# Side-chain replacements in a nanobody against a LytTR family regulator

The target, a LytTR family transcriptional regulator from Bacteroidales (possibly one domain of it): MKELIFSNSGTELLKIRPEDIIYIEADGNYCCMHLRGGFKQQLWFNRQRFISIISSQLRDEKPTFIVVGRSYIINMAYIFRINPVQSEVVLFDSAAPAQTSLHASQEALNRLKKEILAINQTKDYE

The starting binder, a 119-residue nanobody: QVQLQESGGGLVQSGGSLRLSCAASRNIRKFVEMGWYRQAPGNQRELVASIDVLGIIKYVDSVKGRFTISRDIAENTVYLQMNSLNPEDTAVYYCKGELPGIGPGIDYWGKGTQVTVSS

Here is the predicted structure of the unmutated complex.
Amino acid sequence: MKELIFSNSGTELLKIRPEDIIYIEADGNYCCMHLRGGFKQQLWFNRQRFISIISSQLRDEKPTFIVVGRSYIINMAYIFRINPVQSEVVLFDSAAPAQTSLHASQEALNRLKKEILAINQTKDYE
Amino acid sequence: QVQLQESGGGLVQSGGSLRLSCAASRNIRKFVEMGWYRQAPGNQRELVASIDVLGIIKYVDSVKGRFTISRDIAENTVYLQMNSLNPEDTAVYYCKGELPGIGPGIDYWGKGTQVTVSS
Repeated sequence: MKELIFSNSGTELLKIRPEDIIYIEADGNYCCMHLRGGFKQQLWFNRQRFISIISSQLRDEKPTFIVVGRSYIINMAYIFRINPVQSEVVLFDSAAPAQTSLHASQEALNRLKKEILAINQTKDYE
Repeated sequence: QVQLQESGGGLVQSGGSLRLSCAASRNIRKFVEMGWYRQAPGNQRELVASIDVLGIIKYVDSVKGRFTISRDIAENTVYLQMNSLNPEDTAVYYCKGELPGIGPGIDYWGKGTQVTVSS
């Protein structure tokens, strides 16, 4: 099973399975990593560095993570409901007591909807 | 990785028709959006027509009613039927495909095909 391994700060190393990451929330220079079961891990680097880490360490046949607006990187496996009109994407984690609802612009969510549809059409016709 | 090959360009008289084809090296259902752009000498490349994964079609105003974008999933090909051509349509026409994902390099372009409309 593939794991991501990276330095978080000068003294901290993180080792995490991609399937345990639900989403990343960016806040300027830093990110918060949201894990299965409702756990959070502060990342002491920006979203672009996280993109670089997953691009270099994960297989890229199909994207595991996708960028949504300026604030989020979302694990596609947990996307449950996308409602661009209401500016809402809902993530479902069976290990957590409640669904996560994230706010993003209608434009970002319309793009996300299109990306999901395109990705899920790949296997039937190759 | 992804290859797009345009064909169907050429010289045509004003009022005539051409059909452009863009053959893709992979299943065109994998694209979030595909479309045709054109660039005349001295101008920026501009959108002509596009079709997204939902089947939503866009046209630039100057071609509405004259051009029709379509696709054939089985042939992995996107078409542009161009009718009632006029000299202002003269340009190099490019096929573009946009893939989903994260990171750089998700946009792909063909090499272009010349369309020349004489008066």

The site comprised the target's helical residues R111, K113, K114, E115, L117, A118 and I119, other helical residues at I51, I54 and S55, the strand F65–V67, and loop residues including E61 and Q121–K123. Numbering runs sequentially along each chain, without an antibody scheme.

All structures and binding effects described here came from a prediction model, not from laboratory measurement. Each mutant was built on and compared with the baseline, the best design up to that point.

## L54I

The binder's L54, in CDR2, rested against target L117. With isoleucine there, predicted binding was essentially unchanged, and the baseline stayed. The new side chain only grazed target K114 and L117, suggesting that leucine's snug fit contributed little.

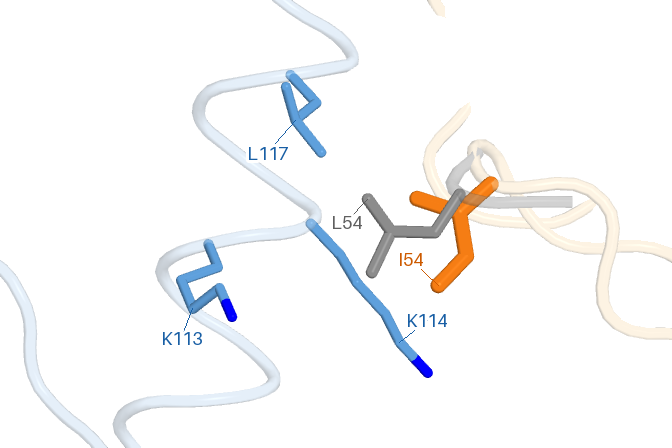
L54I near target K113, K114 and L117, with the old side chain in gray, the new one in orange and target residues in blue. Here and below, any dashes link polar atoms that lie close in one sampled model; the discussion ignores those that don't recur across predictions.

## R29D, K30R and I106P

In CDR1, R29 lay against target Q121 and K30 brushed target A118, while I106 in CDR3 had no persistent partner. This mutant was inferior by the score, and the model could not place it reliably. Charge reversal, a bulkier basic group or proline's backbone restriction could each have contributed.

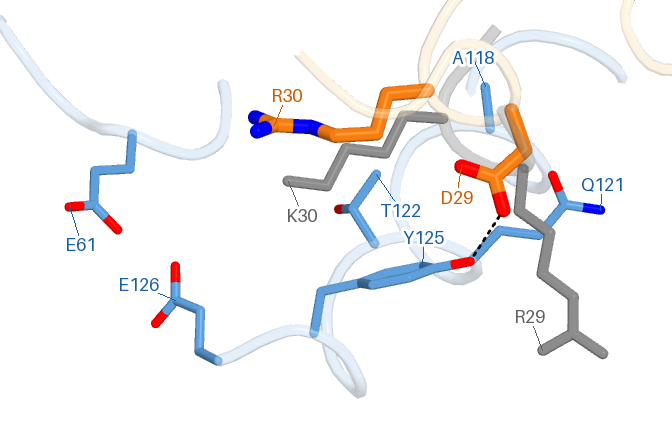
R29D and K30R, with target residues including A118, Q121 and T122.

## D52G

D52 in CDR2 both packed against target K114 and formed a salt bridge with it. Glycine reduced predicted binding and left the binding geometry uncertain. Removing the side chain removed the lysine's charge partner, a likely cause, although added loop flexibility may also have mattered.

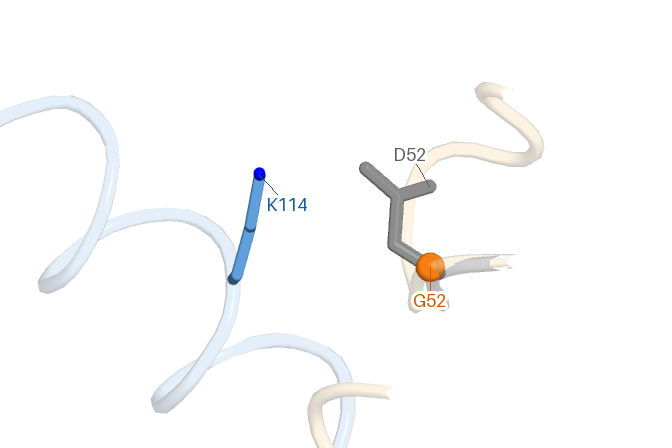
D52G overlaid on the earlier pose, with target K114.

## R29N, V53L and I102R

Binder R29 touched target Q121, V53 sat against target K114, L117 and A118, and I102 met target I51, I54 and V67. Predicted binding was reduced, with no dependable pose. Arginine seems poorly suited to the hydrophobic patch around binder position 102, but its effect could not be separated from the others.

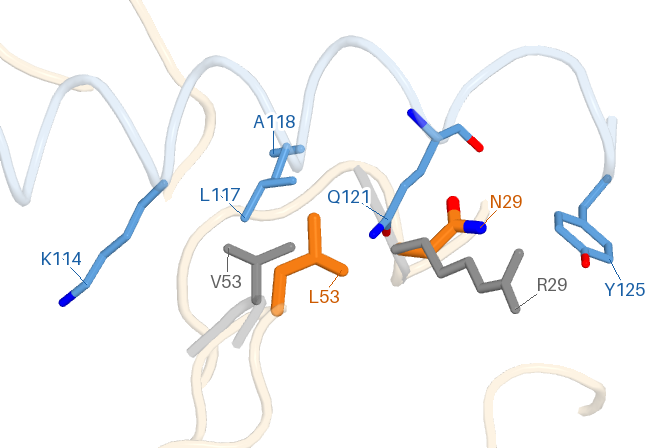
V53L and R29N overlaid on the earlier pose, with target K114, L117, A118 and Q121.

## P100V

The ring of P100 in CDR3 lay on the target helix at E115, A118 and I119. Valine proved inferior by the score and gave no convincing complex. Since valine is also small and nonpolar, proline's particular shape or its restraint of the backbone was probably important.

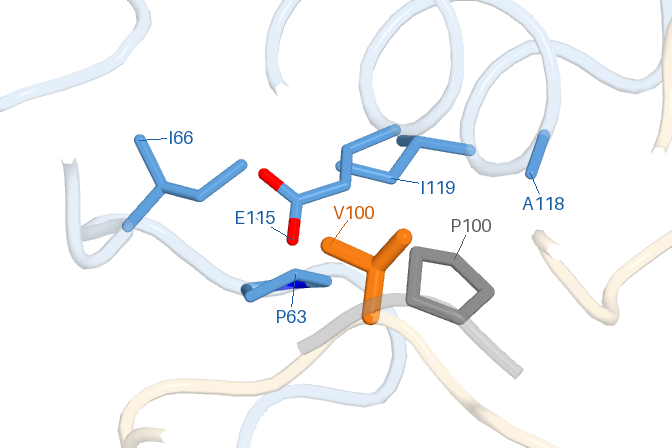
P100V, with target residues including E115, A118 and I119.

## V32Y

V32 in CDR1 nestled against target K114 and E115. Tyrosine reduced predicted binding, and the model found no trustworthy arrangement. A large aromatic ring may not have fitted where a compact valine approached the helix.

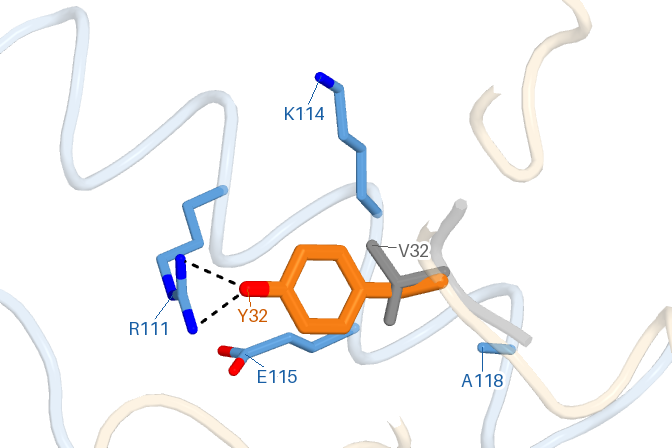
V32Y, with target R111, K114, E115 and A118.

## R29D

Binder R29, the neighbor of target Q121, was now replaced alone. Predicted binding stayed about level, and the baseline was retained. Aspartate still packed against Q121, so this contact apparently did not need a positive charge. The earlier loss with R29D, K30R and I106P therefore pointed to the other replacements or to the combination.

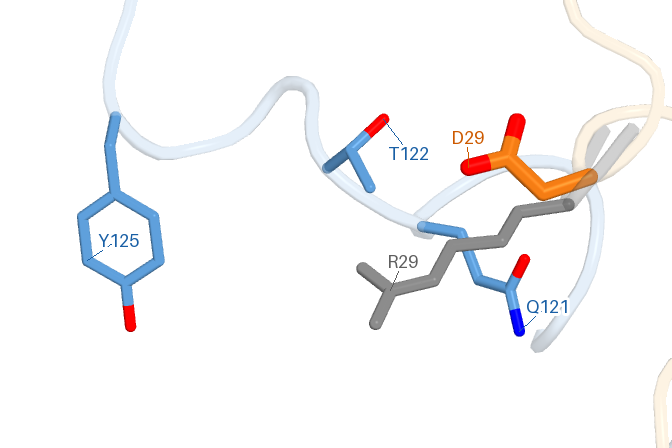
R29D, with target Q121, T122 and Y125.

## D52F

Phenylalanine took the place of binder D52, the salt-bridge partner of target K114. The mutant was inferior by the score and could not be positioned with confidence. Both deleting the side chain and substituting a bulky one had now cost predicted binding, consistent with a need for the carboxylate.

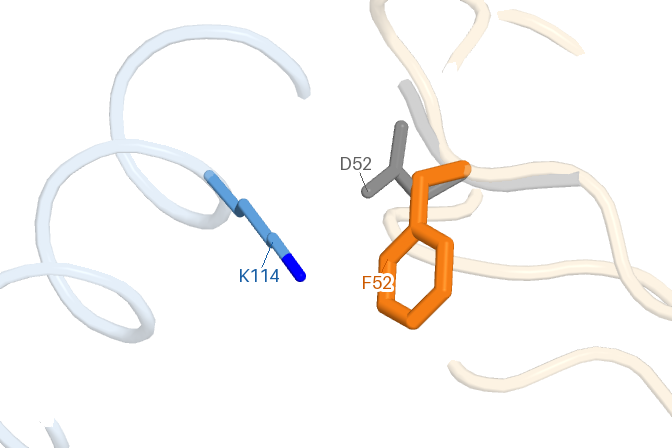
D52F overlaid on the earlier pose, with target K114.

## P100D

Binder P100, which covered target E115, A118 and I119, became aspartate. Predicted binding was reduced, and no clear pose emerged. A negative charge beside E115 and nonpolar side chains was plausibly unfavorable, but the valine result suggested that losing proline was itself costly.

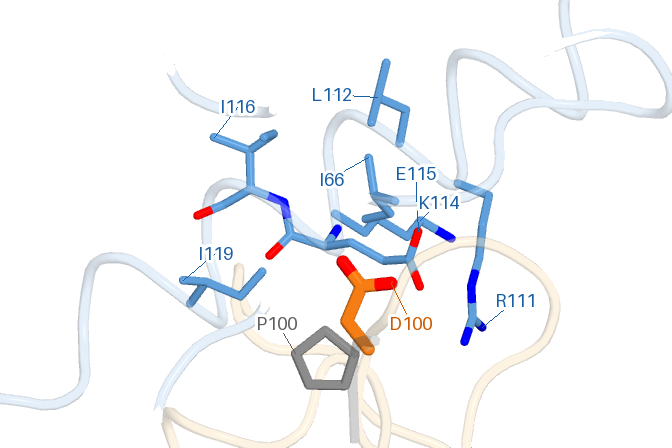
P100D overlaid on the earlier pose, with target residues including E115, I116 and I119.

## V53M, L54A and P100S

Binder V53 contacted target K114, L117 and A118, L54 contacted L117, and P100 contacted E115, A118 and I119. Replacing all three reduced predicted binding and left the pose unresolved. The loss of proline could have sufficed, so little could be concluded about the two CDR2 replacements.

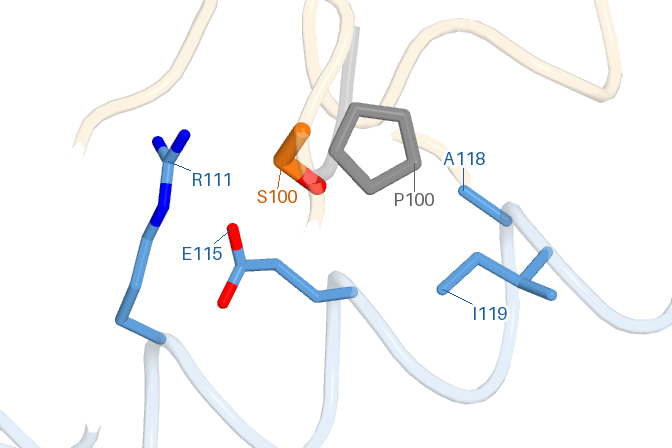
P100S overlaid on the earlier pose, with target R111, E115, A118 and I119.

## G101L

G101 in CDR3 made only glancing contact with target P63 and E115. By the score, leucine was inferior, and its placement was unreliable. Glycine may have allowed a tight turn between the binder's P100 and I102, or there may have been no room for a side chain.

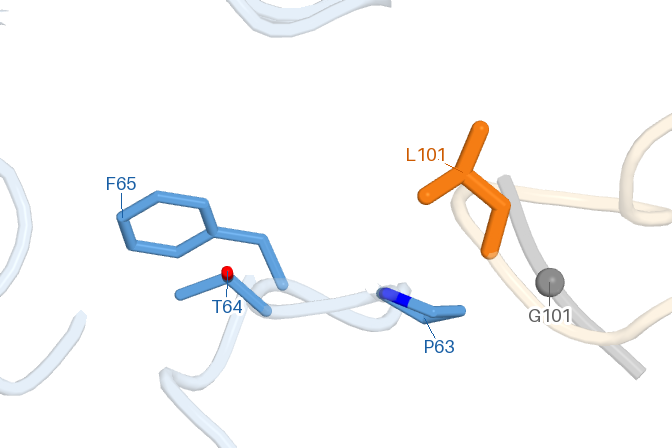
G101L, with target P63, T64 and F65.

## L54E

Binder L54, which leaned on target L117, was replaced with glutamate. Predicted binding improved, and this mutant became the baseline. E54 kept the L117 contact, which its methylene groups could supply. The likely advantage was a negative charge near target K113 and K114, something neither leucine nor isoleucine offered.

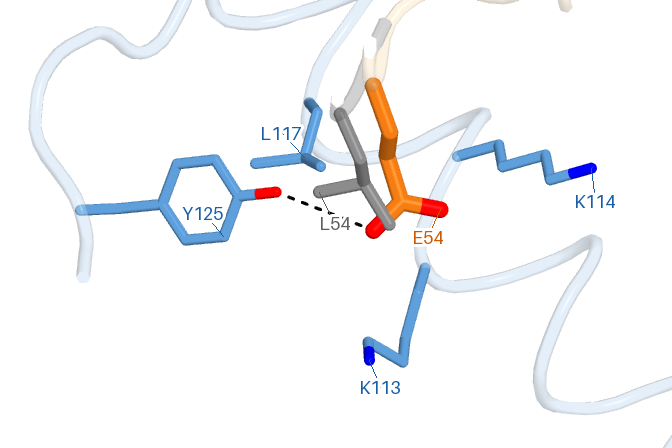
L54E, with target K113, K114, L117 and Y125.

## I57T

I57 in CDR2 had no lasting contact with the target. Threonine left predicted binding roughly unchanged and was not adopted. It also stayed clear of the target. A hydrogen bond from binder N27 to target Q121 disappeared, evidently at little cost.

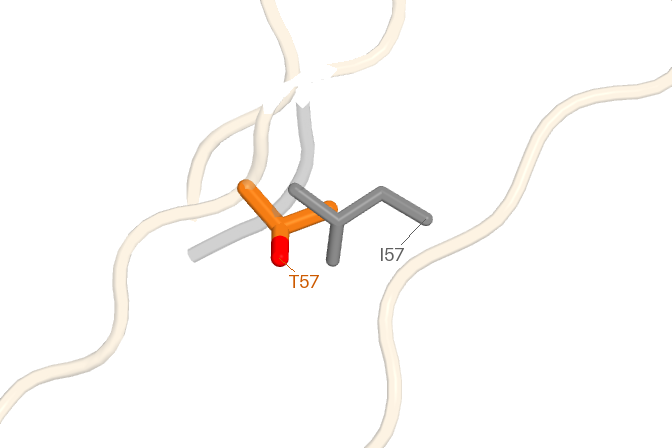
I57T, with no target residue close enough to be drawn.

## I57T, G103A and I106T

Of these binder residues, only G103 in CDR3 reached the target, lightly touching S55. The mutant was comparable by the score, so the L54E baseline stood. A103 skimmed target I51 and neither threonine found a partner, so the interface apparently gained little.

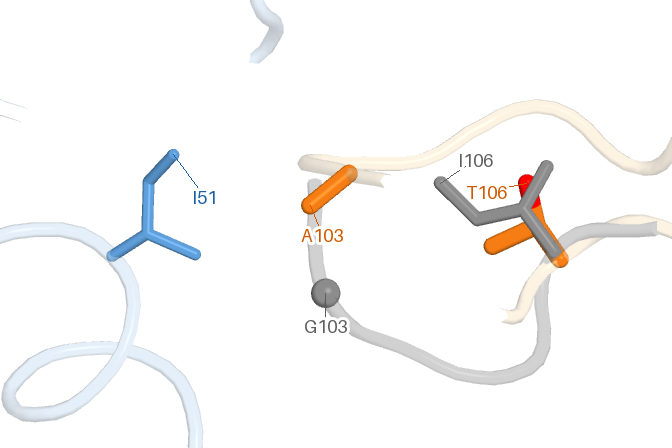
G103A and I106T near target I51, with the old binder overlaid on the new pose.

## K30M, L99A and G103A

In this baseline, binder K30 packed against target Q121, L99 had no regular partner, and G103 grazed target S55. Predicted binding improved greatly, and all three replacements were carried forward.

M30 kept the Q121 contact, A99 remained unengaged, and A103 settled against target V67. Elsewhere, binder R29 gained packing with Q121 and I102 with target F65 and I66, while V53 lost target A118. CDR3 may have seated better on the hydrophobic strand. No single replacement could be credited, and G103A had brought no gain in its previous combination.

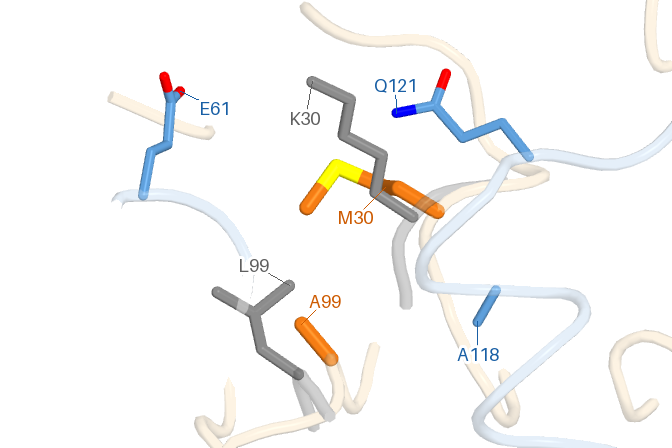
K30M and L99A, with target E61, A118 and Q121.

## P104K

P104 in CDR3 made no sustained contact with the target. Lysine was far superior by the score and entered the baseline.

K104 had no steady partner either, so direct contacts did not explain the gain. However, binder I102 exchanged its packing on target F65, I66 and V67 for contact with S55 and a backbone-to-backbone hydrogen bond with V67. Proline restricts the backbone, and removing it perhaps let the loop align with the target strand.

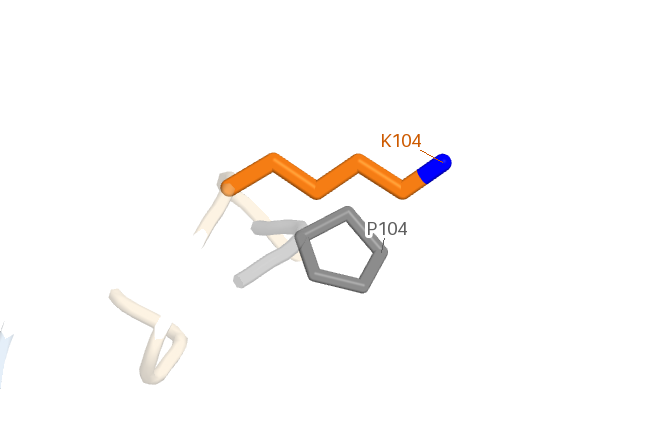
P104K, with no target residue close enough to be drawn.

## E98Y

E98 in CDR3 formed a salt bridge with target R111. Tyrosine sharply reduced predicted binding, and the model no longer settled on a pose. Loss of the charge pair was the likely reason, possibly compounded by the ring's bulk.

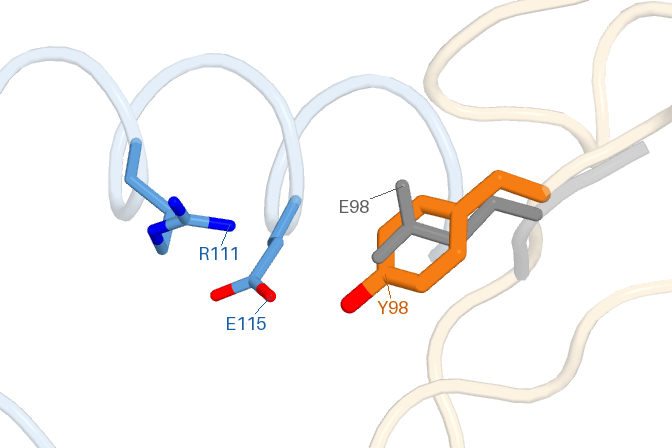
E98Y, with target R111 and E115.

## R29S, M30R and A103G

By now, binder R29 packed against target Q121 and K123 and hydrogen-bonded to the T122 backbone. M30 lay on Q121, and A103 lightly touched target I51 and V67. The mutant was far inferior by the score, and the baseline remained.

S29 and R30 both contacted Q121, G103 brushed V67, and binder V53 regained target A118. Serine's shorter reach lost the K123 and T122 interactions, a plausible cost, although the other replacements might have contributed.

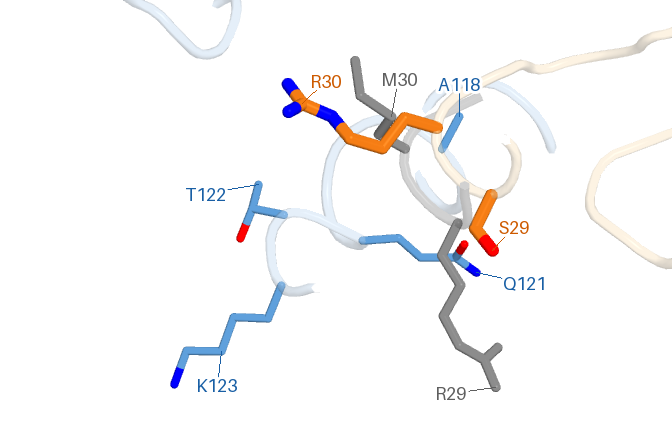
R29S and M30R, with target A118, Q121, T122 and K123.

## The resulting design

The best design was the mutant that introduced P104K: QVQLQESGGGLVQSGGSLRLSCAASRNIRMFVEMGWYRQAPGNQRELVASIDVEGIIKYVDSVKGRFTISRDIAENTVYLQMNSLNPEDTAVYYCKGEAPGIAKGIDYWGKGTQVTVSS

It carried K30M, L54E, L99A, G103A and P104K. Its predicted binding was greatly improved over the start, and its interface was modelled confidently. That interface included salt bridges from binder E54 to target K113 and from binder R26 to target E61.

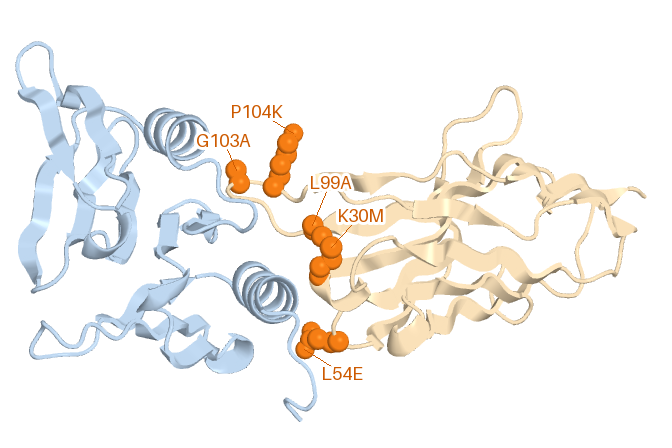
The final complex, with the target in pale blue, the binder in pale orange and side chains that differ from the start as orange spheres.

## What this target wants from a binder

The predictions favored acidic binder residues facing the basic part of the target helix: D52 for K114, E54 for K113 and E98 for R111. Along that helix they favored compact nonpolar side chains, with binder V32 and V53 against K114 and its neighbors, and P100 over E115, A118 and I119.

In CDR3, the preferred arrangement kept G101 and placed I102 against target I54 and S55, with its backbone bonded to target V67. Lysine was favored over proline at binder position 104, apparently indirectly. In CDR1, N27, R29 and M30 gathered around target Q121, although M30, like A99 and A103, was supported only in combination.

The predictions argued against removing the acids at binder positions 52 and 98, replacing P100, or putting bulky residues at 32 and 101. Arginine at 30 or 102 appeared only in multiple mutants with reduced predicted binding, which made it suspect without establishing it as the cause.